Designing an antibody against peptidase P60

The target, bacterial peptidase P60: MKVLPGYGPGRSPSPGRDRAMASAESVRSALYDQLDAWRGVRYRPGGLSTSGVDCSGFVYLTFRRRFGIDLPRTTRRQAGSGRYVSRRHLQPGDLVFFKTGIFTRHVGIYIESGRFLHVSTKRGVMVSNLEDSYWRKRYWKAVRIPR

The starting antibody Fv, numbered sequentially along each chain: VH: EVQLVQSGAEVKKPGASVKVSCKASGYTFTDYYIYWVRQAPGQGLEWIGEIFAFDSKANFNEKFKSRATLTVDTSTSTAYLELSSLRSEDTAVYYCARSTRHGYWGQGTLVTVSS VL: DIQMTQSPSSLSASVGDRVTITCKASQNINTYLAWFQQKPGKAPKGLIYSASRLDSGVPSRFSGSGSGTDFTLTISSLQPEDFATYYCQQWYNIVRTFGQGTKVEIK

This is the structural model for those sequences.
């Protein structure tokens, strides 16, 4: 992963991102900006760059760069990083989790209207919908990260 | 707030190159692509390519891939489009833009290619 | 490349009219569609992002709808400042593409 001034290891996020979690609209807007910037970047286990990124790595990068929040790196630890949120009370920025195999978990970031931002193993960084049969069947839980 | 300010108009002869600058301000430069679009007189918009200031990764419309170079200078928050082997059909206004939200666009740079 | 086809290419309308412009994608683009307004001699200005979300400061008479391949921009009551050319743009795949534009002229 390339390290750029102001965004490398051991550096604080840009000051302009400290307030992005203040409202549902600002969070939603930041997530669509993130989608635009990273769209189609392919899935790569352990990845943290535009050369490839995994599901929890993308959530980690998104929260760090857009919201100034350092999440744990792994899906398992991210699943324990916030309070439970019921599906009917999802808000922009909530983490949504899925059981995609016996031992395999997947994470995305809720935007709105059932849509969530994530890294598809087949299609890369994209938006999918919780109401699509594949994701509906595999839905596990959601958590809200302390702000 | 967000501003993209481009370099001034250029007049070039066929076969020359042109380099257009786009200075960004009001946002975190490394969080977004800068993309480049041109518009020939009386015509629609044509996407040339984009560069991600995070790591300088560039993607191009295949039409321009052999002639276009995109670069960024993160110390000055400036993106550059260089287009080589100019032809008369390259006469257009060239715009830089950031992301689909708000559609922040530079003011445009007229490049005229004539003998 | 994903082709974007706008309809109509131009239209004439009066102040107060409801105007509808469509944009059709050659393949499913989810909701990765933006609408732009351009006045003569000016850079394009963002109106709608992600098919239906209004950009900041855009009047509520503008609305966008659609997903998949068929998208619509609607101006509920045309105002004098709305006479312009409108473009849709897909940003679904790496190569971004625009529709050919729809010119809205005064009748």
């Amino acid at each position: 992963m390339k390290v750029l001034p102001g965004y490398g290891p051991g550096r604080s996020p840009s000051p302009g991102r400290d307030r992005a979690m203040a409202s549902a609209e600002s969070v939603r807007s930041a997530l669509y900006d993130q989608l635009d910037a990273w769209r189609g970047v392919r899935y790569r286990p352990g990845g943290l760059s535009t050369s490839g990124v995994d599901c929890s790595g993308f959530v980690y990068l998104t929260f760090r760069r857009r919201f100034g929040i350092d999440l744990p790196r792994t899906t398992r630890r991210q699943a324990g990083s916030g309070r439970y949120v019921s599906r009917r009370h999802l808000q922009p920025g909530d983490l949504v989790f899925f059981k995609t195999g016996i031992f395999t978990r997947h994470v995305g970031i809720y935007i709105e209207s059932g849509r969530f931002l994530h890294v598809s193993t087949k299609r890369g960084v994209m938006v999918s919908n919780l109401e699509d049969s594949y994701w509906r069947k595999r839905y596990w839980k959601a958590v809200r990260i302390p702000r | 707030e967000v501003q993209l300010v481009q370099s001034g108009a250029e007049v070039k002869k066929p076969g020359a190159s042109v380099k257009v600058s786009c200075k960004a301000s009001g946002y975190t430069f490394t969080d977004y692509y800068i993309y480049w679009v041109r518009q020939a007189p009386g015509q629609g918009l044509e996407w040339i390519g984009e560069i991600f200031a995070f790591d300088s990764k560039a993607n191009f419309n295949e039409k321009f891939k052999s002639r276009a170079t995109l670069t960024v200078d993160t110390s000055t928050s400036t993106a550059y489009l260089e287009l080589s082997s100019l032809r008369s059909e390259d006469t257009a206004v060239y715009y830089c833009a950031r992301s689909t939200r708000h559609g922040y666009w530079g003011q445009g740079t007229l490049v005229t290619v004539s003998s | 490349d994903i082709q974007m086809t706008q309809s109509p290419s131009s239209l004439s309308a009066s102040v107060g009219d409801r105007v509808t412009i469509t944009c059709k994608a050659s393949q499913n683009i989810n909701t990765y569609l933006a609408w732009f307004q351009q006045k003569p001699g000016k850079a394009p200005k963002g109106l709608i992002y992600s098919a239906s979300r209004l950009d900041s400061g855009v009047p509520s008479r503008f609305s966008g709808s659609g997903s998949g391949t068929d998208f619509t921009l609607t101006i509920s009551s045309l105002q004098p400042e709305d006479f312009a050319t409108y473009y849709c743009q897909q940003w679904y795949n790496i190569v971004r593409t625009f529709g050919q534009g729809t010119k809205v002229e005064i009748k």

All structures and binding effects described here are computed, not measured.

Problem: What does heavy-chain Y32→A do to the starting design?

Solution: The modelled interface improves. The CDR-H1 tyrosine packed against target D33 and hydrogen-bonded to it and to target R66, while alanine makes no lasting contact. Heavy-chain R101 gains a hydrogen bond to target S29, which may compensate. This mutant becomes the best design so far.

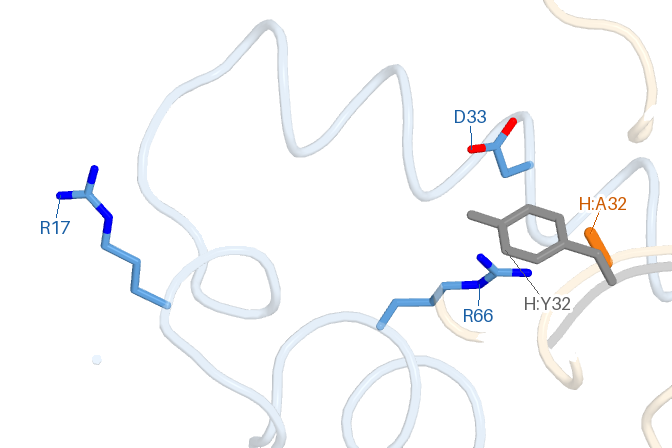
Heavy-chain Y32→A near target R17, D33 and R66, with the old side chain gray, the new one orange and target residues blue. Each close-up shows one of several predicted models, with close polar atoms joined by dashes; the text follows the consensus of the predictions, so the two can differ.

Problem: How does light-chain R53→Y fare on the best design so far?

Solution: Predicted affinity decreases sharply. This CDR-L2 arginine formed salt bridges with target E25 and E112, despite lying near the positive target R28. Tyrosine only packs against target R28 and Y32, so lost charge pairing probably matters in this setting. The edit is dropped.

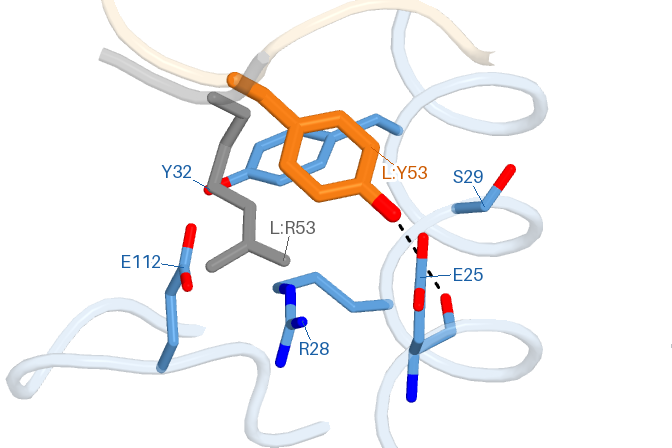
Light-chain R53→Y with target E25, R28, S29, Y32 and E112.

Problem: What follows from light-chain D55→N?

Solution: The mutant is expected to be a weaker binder and is set aside. The edit removes a negative charge from CDR-L2, but neither residue steadily touches the target, so contacts do not explain the loss.

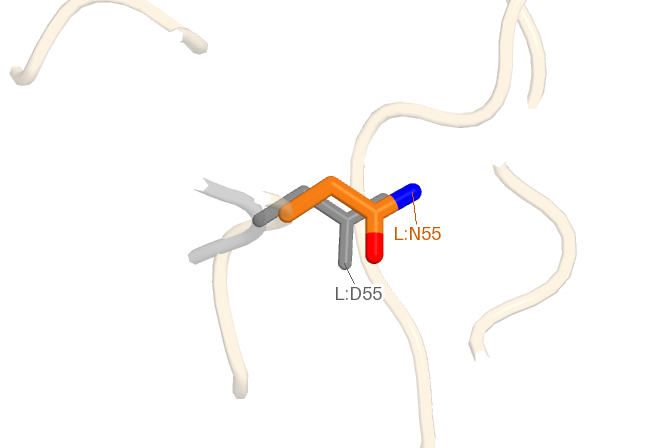
Light-chain D55→N, with no target residue close enough to draw.

Problem: What happens with heavy-chain S99→Y/light-chain S52→T?

Solution: The pair is predicted to be very damaging and is discarded. Heavy-chain S99 only grazed target D36, and light-chain S52 had no stable contact. Tyrosine might crowd CDR-H3, but the mutant cannot be placed reliably, and neither edit can be singled out.

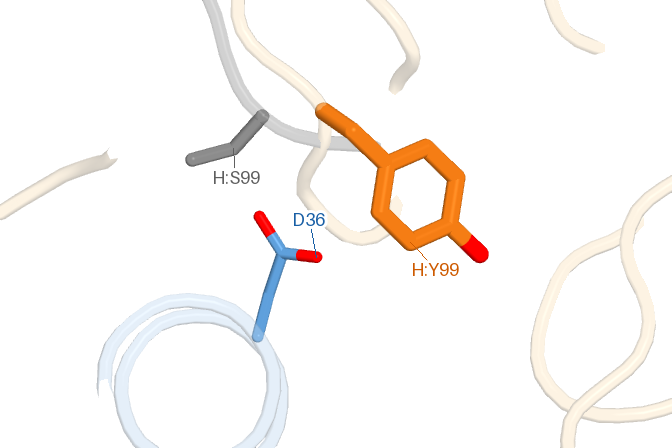
Heavy-chain S99→Y beside target D36.

Problem: How does heavy-chain A32→Y/A58→P with light-chain R53→Y compare?

Solution: The modelled interface deteriorates greatly, and the mutant is not kept. Heavy-chain A32 and A58 made no steady contacts, whereas light-chain R53 paired with target E25 and E112. Losing those salt bridges may contribute again, though the binding geometry is too uncertain to tell.

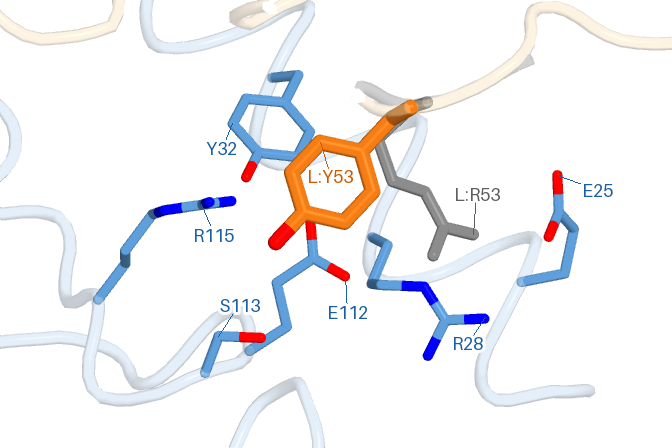
Light-chain R53→Y, overlaid on the earlier design's pose, near target E25, R28, Y32 and E112.

Problem: Does light-chain V95→A make a difference?

Solution: It is predicted to be tolerated, with about the same binding. Neither side chain at this CDR-L3 position engages the target, although heavy-chain D55 stops packing against target T50. The best design so far stands.

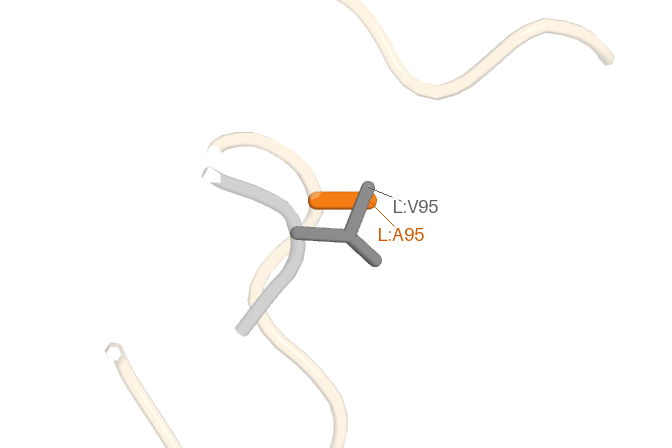
Light-chain V95→A, with no target residue within drawing range.

Problem: What comes of heavy-chain D31→E with light-chain N93→K/R96→T?

Solution: A much weaker binder is expected, and no dependable complex emerges. Heavy-chain D31 formed a salt bridge with target R65, and light-chain R96 one with target D36, while the backbone of light-chain N93 bonded to target R39. Threonine cannot preserve a salt bridge, and lysine may repel that arginine, but the causes are inseparable. None of the edits is kept.

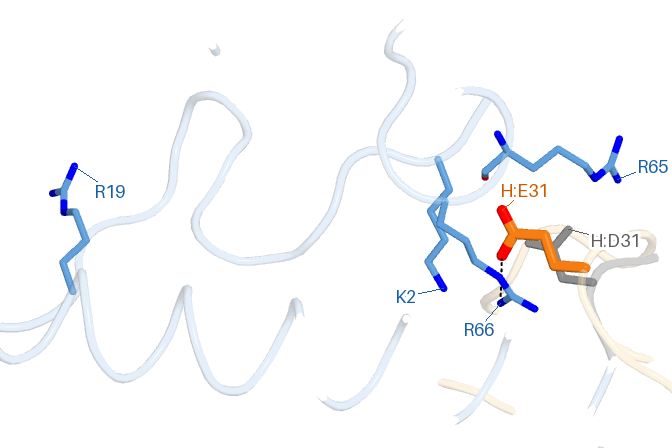
Heavy-chain D31→E with target K2, R19, R65 and R66.

Problem: And heavy-chain D31→K/light-chain R53→T?

Solution: Predicted affinity decreases steeply, so both edits are dropped. Lysine replaces an acid facing target R65 and R66, and threonine removes the charge paired with target E25 and E112. Either could hurt, but no trustworthy pose is available to check.

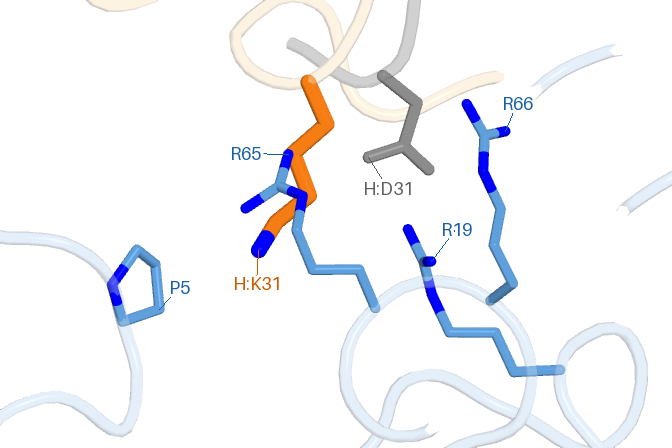
Heavy-chain D31→K, overlaid on the earlier design's pose, near target P5, R19, R65 and R66.

Problem: What is the effect of heavy-chain Y33→R/light-chain R53→Y?

Solution: The combination is predicted to be advantageous and is carried forward. Heavy-chain R33 retains the tyrosine's packing on target A37 and adds a hydrogen bond to its backbone. Light-chain Y53 trades the arginine's salt bridges for a hydrogen bond to target S29. Heavy-chain F54 gains packing on target W38, and heavy-chain S99 bonds to target D36. Since light-chain R53→Y alone fared badly on the same design, heavy-chain R33 appears to make the difference.

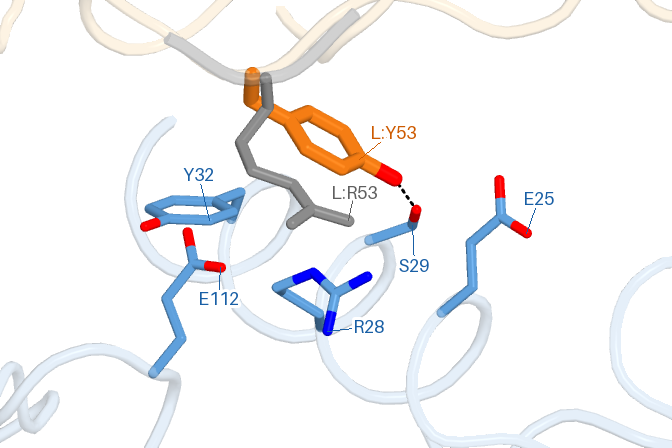
Light-chain R53→Y among target E25, R28, S29, Y32 and E112.

Problem: What does heavy-chain A32→Y with light-chain D55→N/V95→A do?

Solution: The modelled interface improves, and all three edits stay. Where alanine only brushed target A37, heavy-chain Y32 packs against target D33 and R66 and hydrogen-bonds to the latter. Neither light-chain position contacts the target. Elsewhere, heavy-chain D31 gains packing on target R65, and light-chain Y53 switches its hydrogen bond from target S29 to E112. No edit earns sole credit, but earlier verdicts evidently depend on the surrounding sequence.

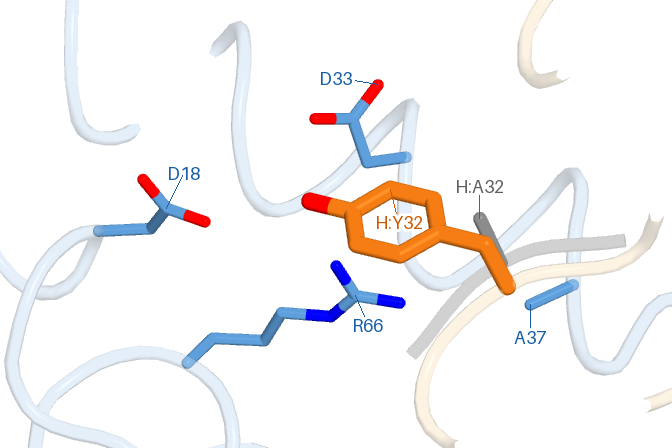
Heavy-chain A32→Y with target D18, D33, A37 and R66.

Problem: How does heavy-chain H102→L fare?

Solution: Predicted affinity is essentially unchanged. The CDR-H3 histidine hydrogen-bonded to target D33, while leucine makes no persistent contact, suggesting that bond is dispensable. The histidine is retained.

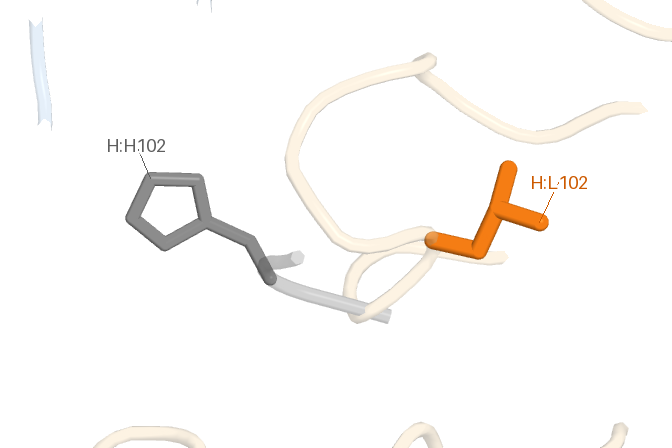
Heavy-chain H102→L, with the old binder overlaid on the new pose and no target residue close enough to draw.

Problem: What results from heavy-chain F54→L/A58→P?

Solution: This mutant is expected to be a stronger binder and becomes the best design so far. In CDR-H2, leucine packs against target W38 and T50 as phenylalanine did, and position 58 stays out of contact. Heavy-chain R33 gains a bond to the backbone of target D36, and heavy-chain Y35 packs on that residue, though heavy-chain T30 loses its bond to target R65. A smaller side chain or a stiffer loop may let the antibody settle differently.

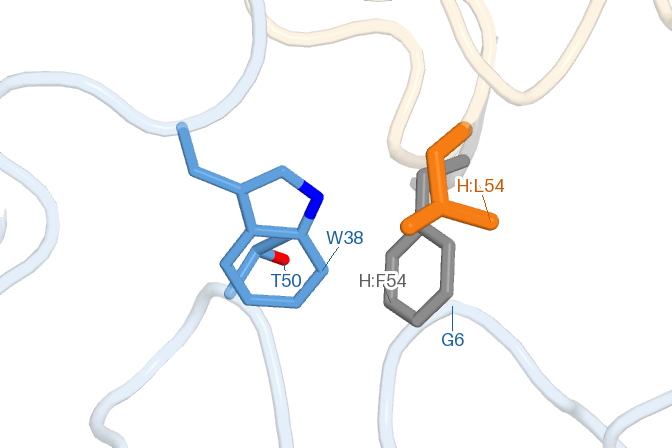
Heavy-chain F54→L with target G6, W38 and T50.

Problem: What about heavy-chain Y32→K/E50→R?

Solution: The edits are predicted to be severely damaging and are rejected. Lysine keeps the packing and forms a salt bridge with target D33, but replaces the hydrogen bond to target R66 with a like-charge encounter. Heavy-chain E50 had no steady contact, and arginine there scarcely reaches target D36. Excess positive charge is a plausible cause.

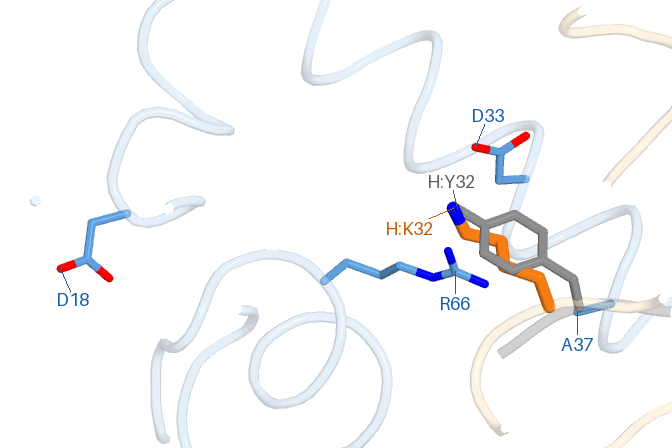
Heavy-chain Y32→K with target D18, D33, A37 and R66.

Problem: How does heavy-chain L54→F/light-chain A95→V compare?

Solution: The modelled interface deteriorates, so neither reversion is adopted. Phenylalanine keeps target W38 but contacts R65 instead of T50, and heavy-chain R33 and Y35 lose their recently gained contacts with target D36. Light-chain position 95 remains out of contact and was neutral earlier, which points to heavy-chain position 54 without proving it.

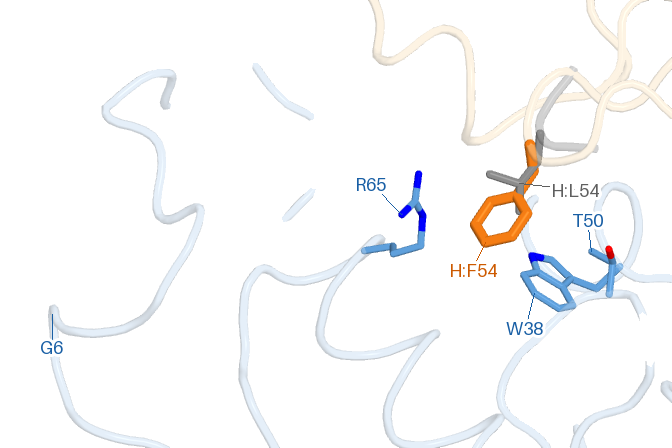
Heavy-chain L54→F with target G6, W38, T50 and R65.

Problem: What does heavy-chain K57→R change?

Solution: The edit is predicted to be tolerated, with no clear gain, and is not taken up. Lysine had no lasting contact, whereas arginine hydrogen-bonds to target S51 and the backbone of target T50. Light-chain Y32 meanwhile loses packing on target L35, possibly offsetting the new bonds.

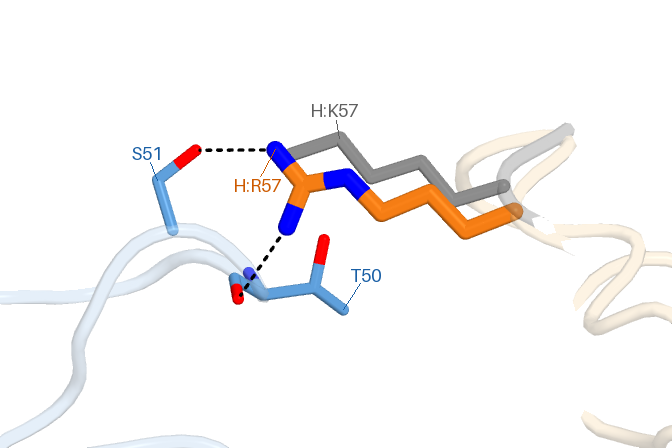
Heavy-chain K57→R beside target T50 and S51.

Problem: What happens with heavy-chain R33→N/L54→F/T100→Y?

Solution: Predicted affinity decreases greatly, and the mutant is discarded. Asparagine keeps the bond to the backbone of target D36 but loses arginine's hold on target A37, perhaps because it is shorter. Phenylalanine again swaps target T50 for R65, and heavy-chain Y35 stops packing on target D36. Tyrosine at the previously uninvolved position 100 hardly touches that aspartate. Blame cannot be assigned to one edit.

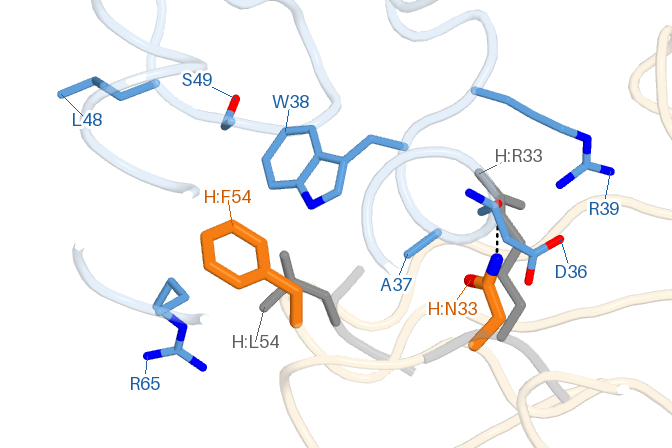
Heavy-chain L54→F/R33→N near target D36, A37, W38, R39 and R65.

Problem: What follows from heavy-chain D31→N/Y32→R with light-chain Y92→R?

Solution: A far weaker binder is expected, and these edits are left out. Heavy-chain N31 exchanges the salt bridge with target R65 for hydrogen bonds. Heavy-chain R32 forms salt bridges with target D18 and D33 but sits near target R66, and light-chain R92 approaches target R123 where tyrosine made no contact. Heavy-chain Y35 also lets go of target D36. Repulsion may outweigh the new pairings.

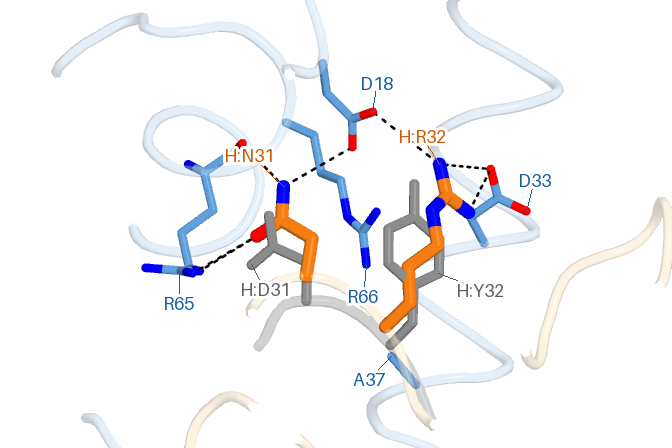
Heavy-chain D31→N/Y32→R with target D18, D33, A37, R65 and R66.

The best design overall carries heavy-chain Y33→R/F54→L/A58→P and light-chain R53→Y/D55→N/V95→A. It has a confidently modelled interface and is predicted to bind far more strongly than the start.

Its sequence: VH: EVQLVQSGAEVKKPGASVKVSCKASGYTFTDYRIYWVRQAPGQGLEWIGEIFALDSKPNFNEKFKSRATLTVDTSTSTAYLELSSLRSEDTAVYYCARSTRHGYWGQGTLVTVSS VL: DIQMTQSPSSLSASVGDRVTITCKASQNINTYLAWFQQKPGKAPKGLIYSASYLNSGVPSRFSGSGSGTDFTLTISSLQPEDFATYYCQQWYNIARTFGQGTKVEIK

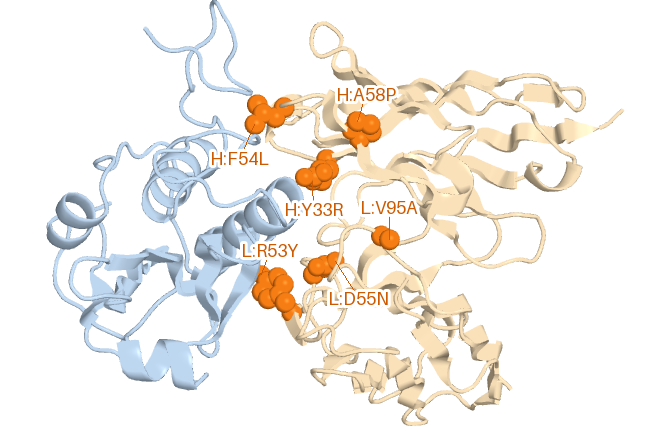
The final complex, with the target pale blue, the binder pale orange and side chains that differ from the start as orange spheres.

The predictions favor a binder that matches this target's mixed charges locally. Acidic heavy-chain D31 pairs with target R65, while basic heavy-chain R101 and light-chain R96 pair with target D33 and D36. Heavy-chain R33 supplies a long hydrogen-bond donor for the backbone of target D36 and A37, supported by heavy-chain Y35 at D36. Aromatic heavy-chain F52 and the smaller L54 cover target W38 and T50, and light-chain Y32 and Y49 pack on target L35 and Y32, respectively.

Some preferences depend on context. Heavy-chain position 32, between target D33 and R66, suits an uncharged residue, with tyrosine in the best design. Light-chain Y53 works alongside heavy-chain R33, but is predicted to be damaging without it. Although tested only in combinations, positive charge at heavy-chain positions 31 or 32, loss of heavy-chain D31 or light-chain R96, and tyrosine at heavy-chain positions 99 or 100 all appear in much poorer models and look best avoided.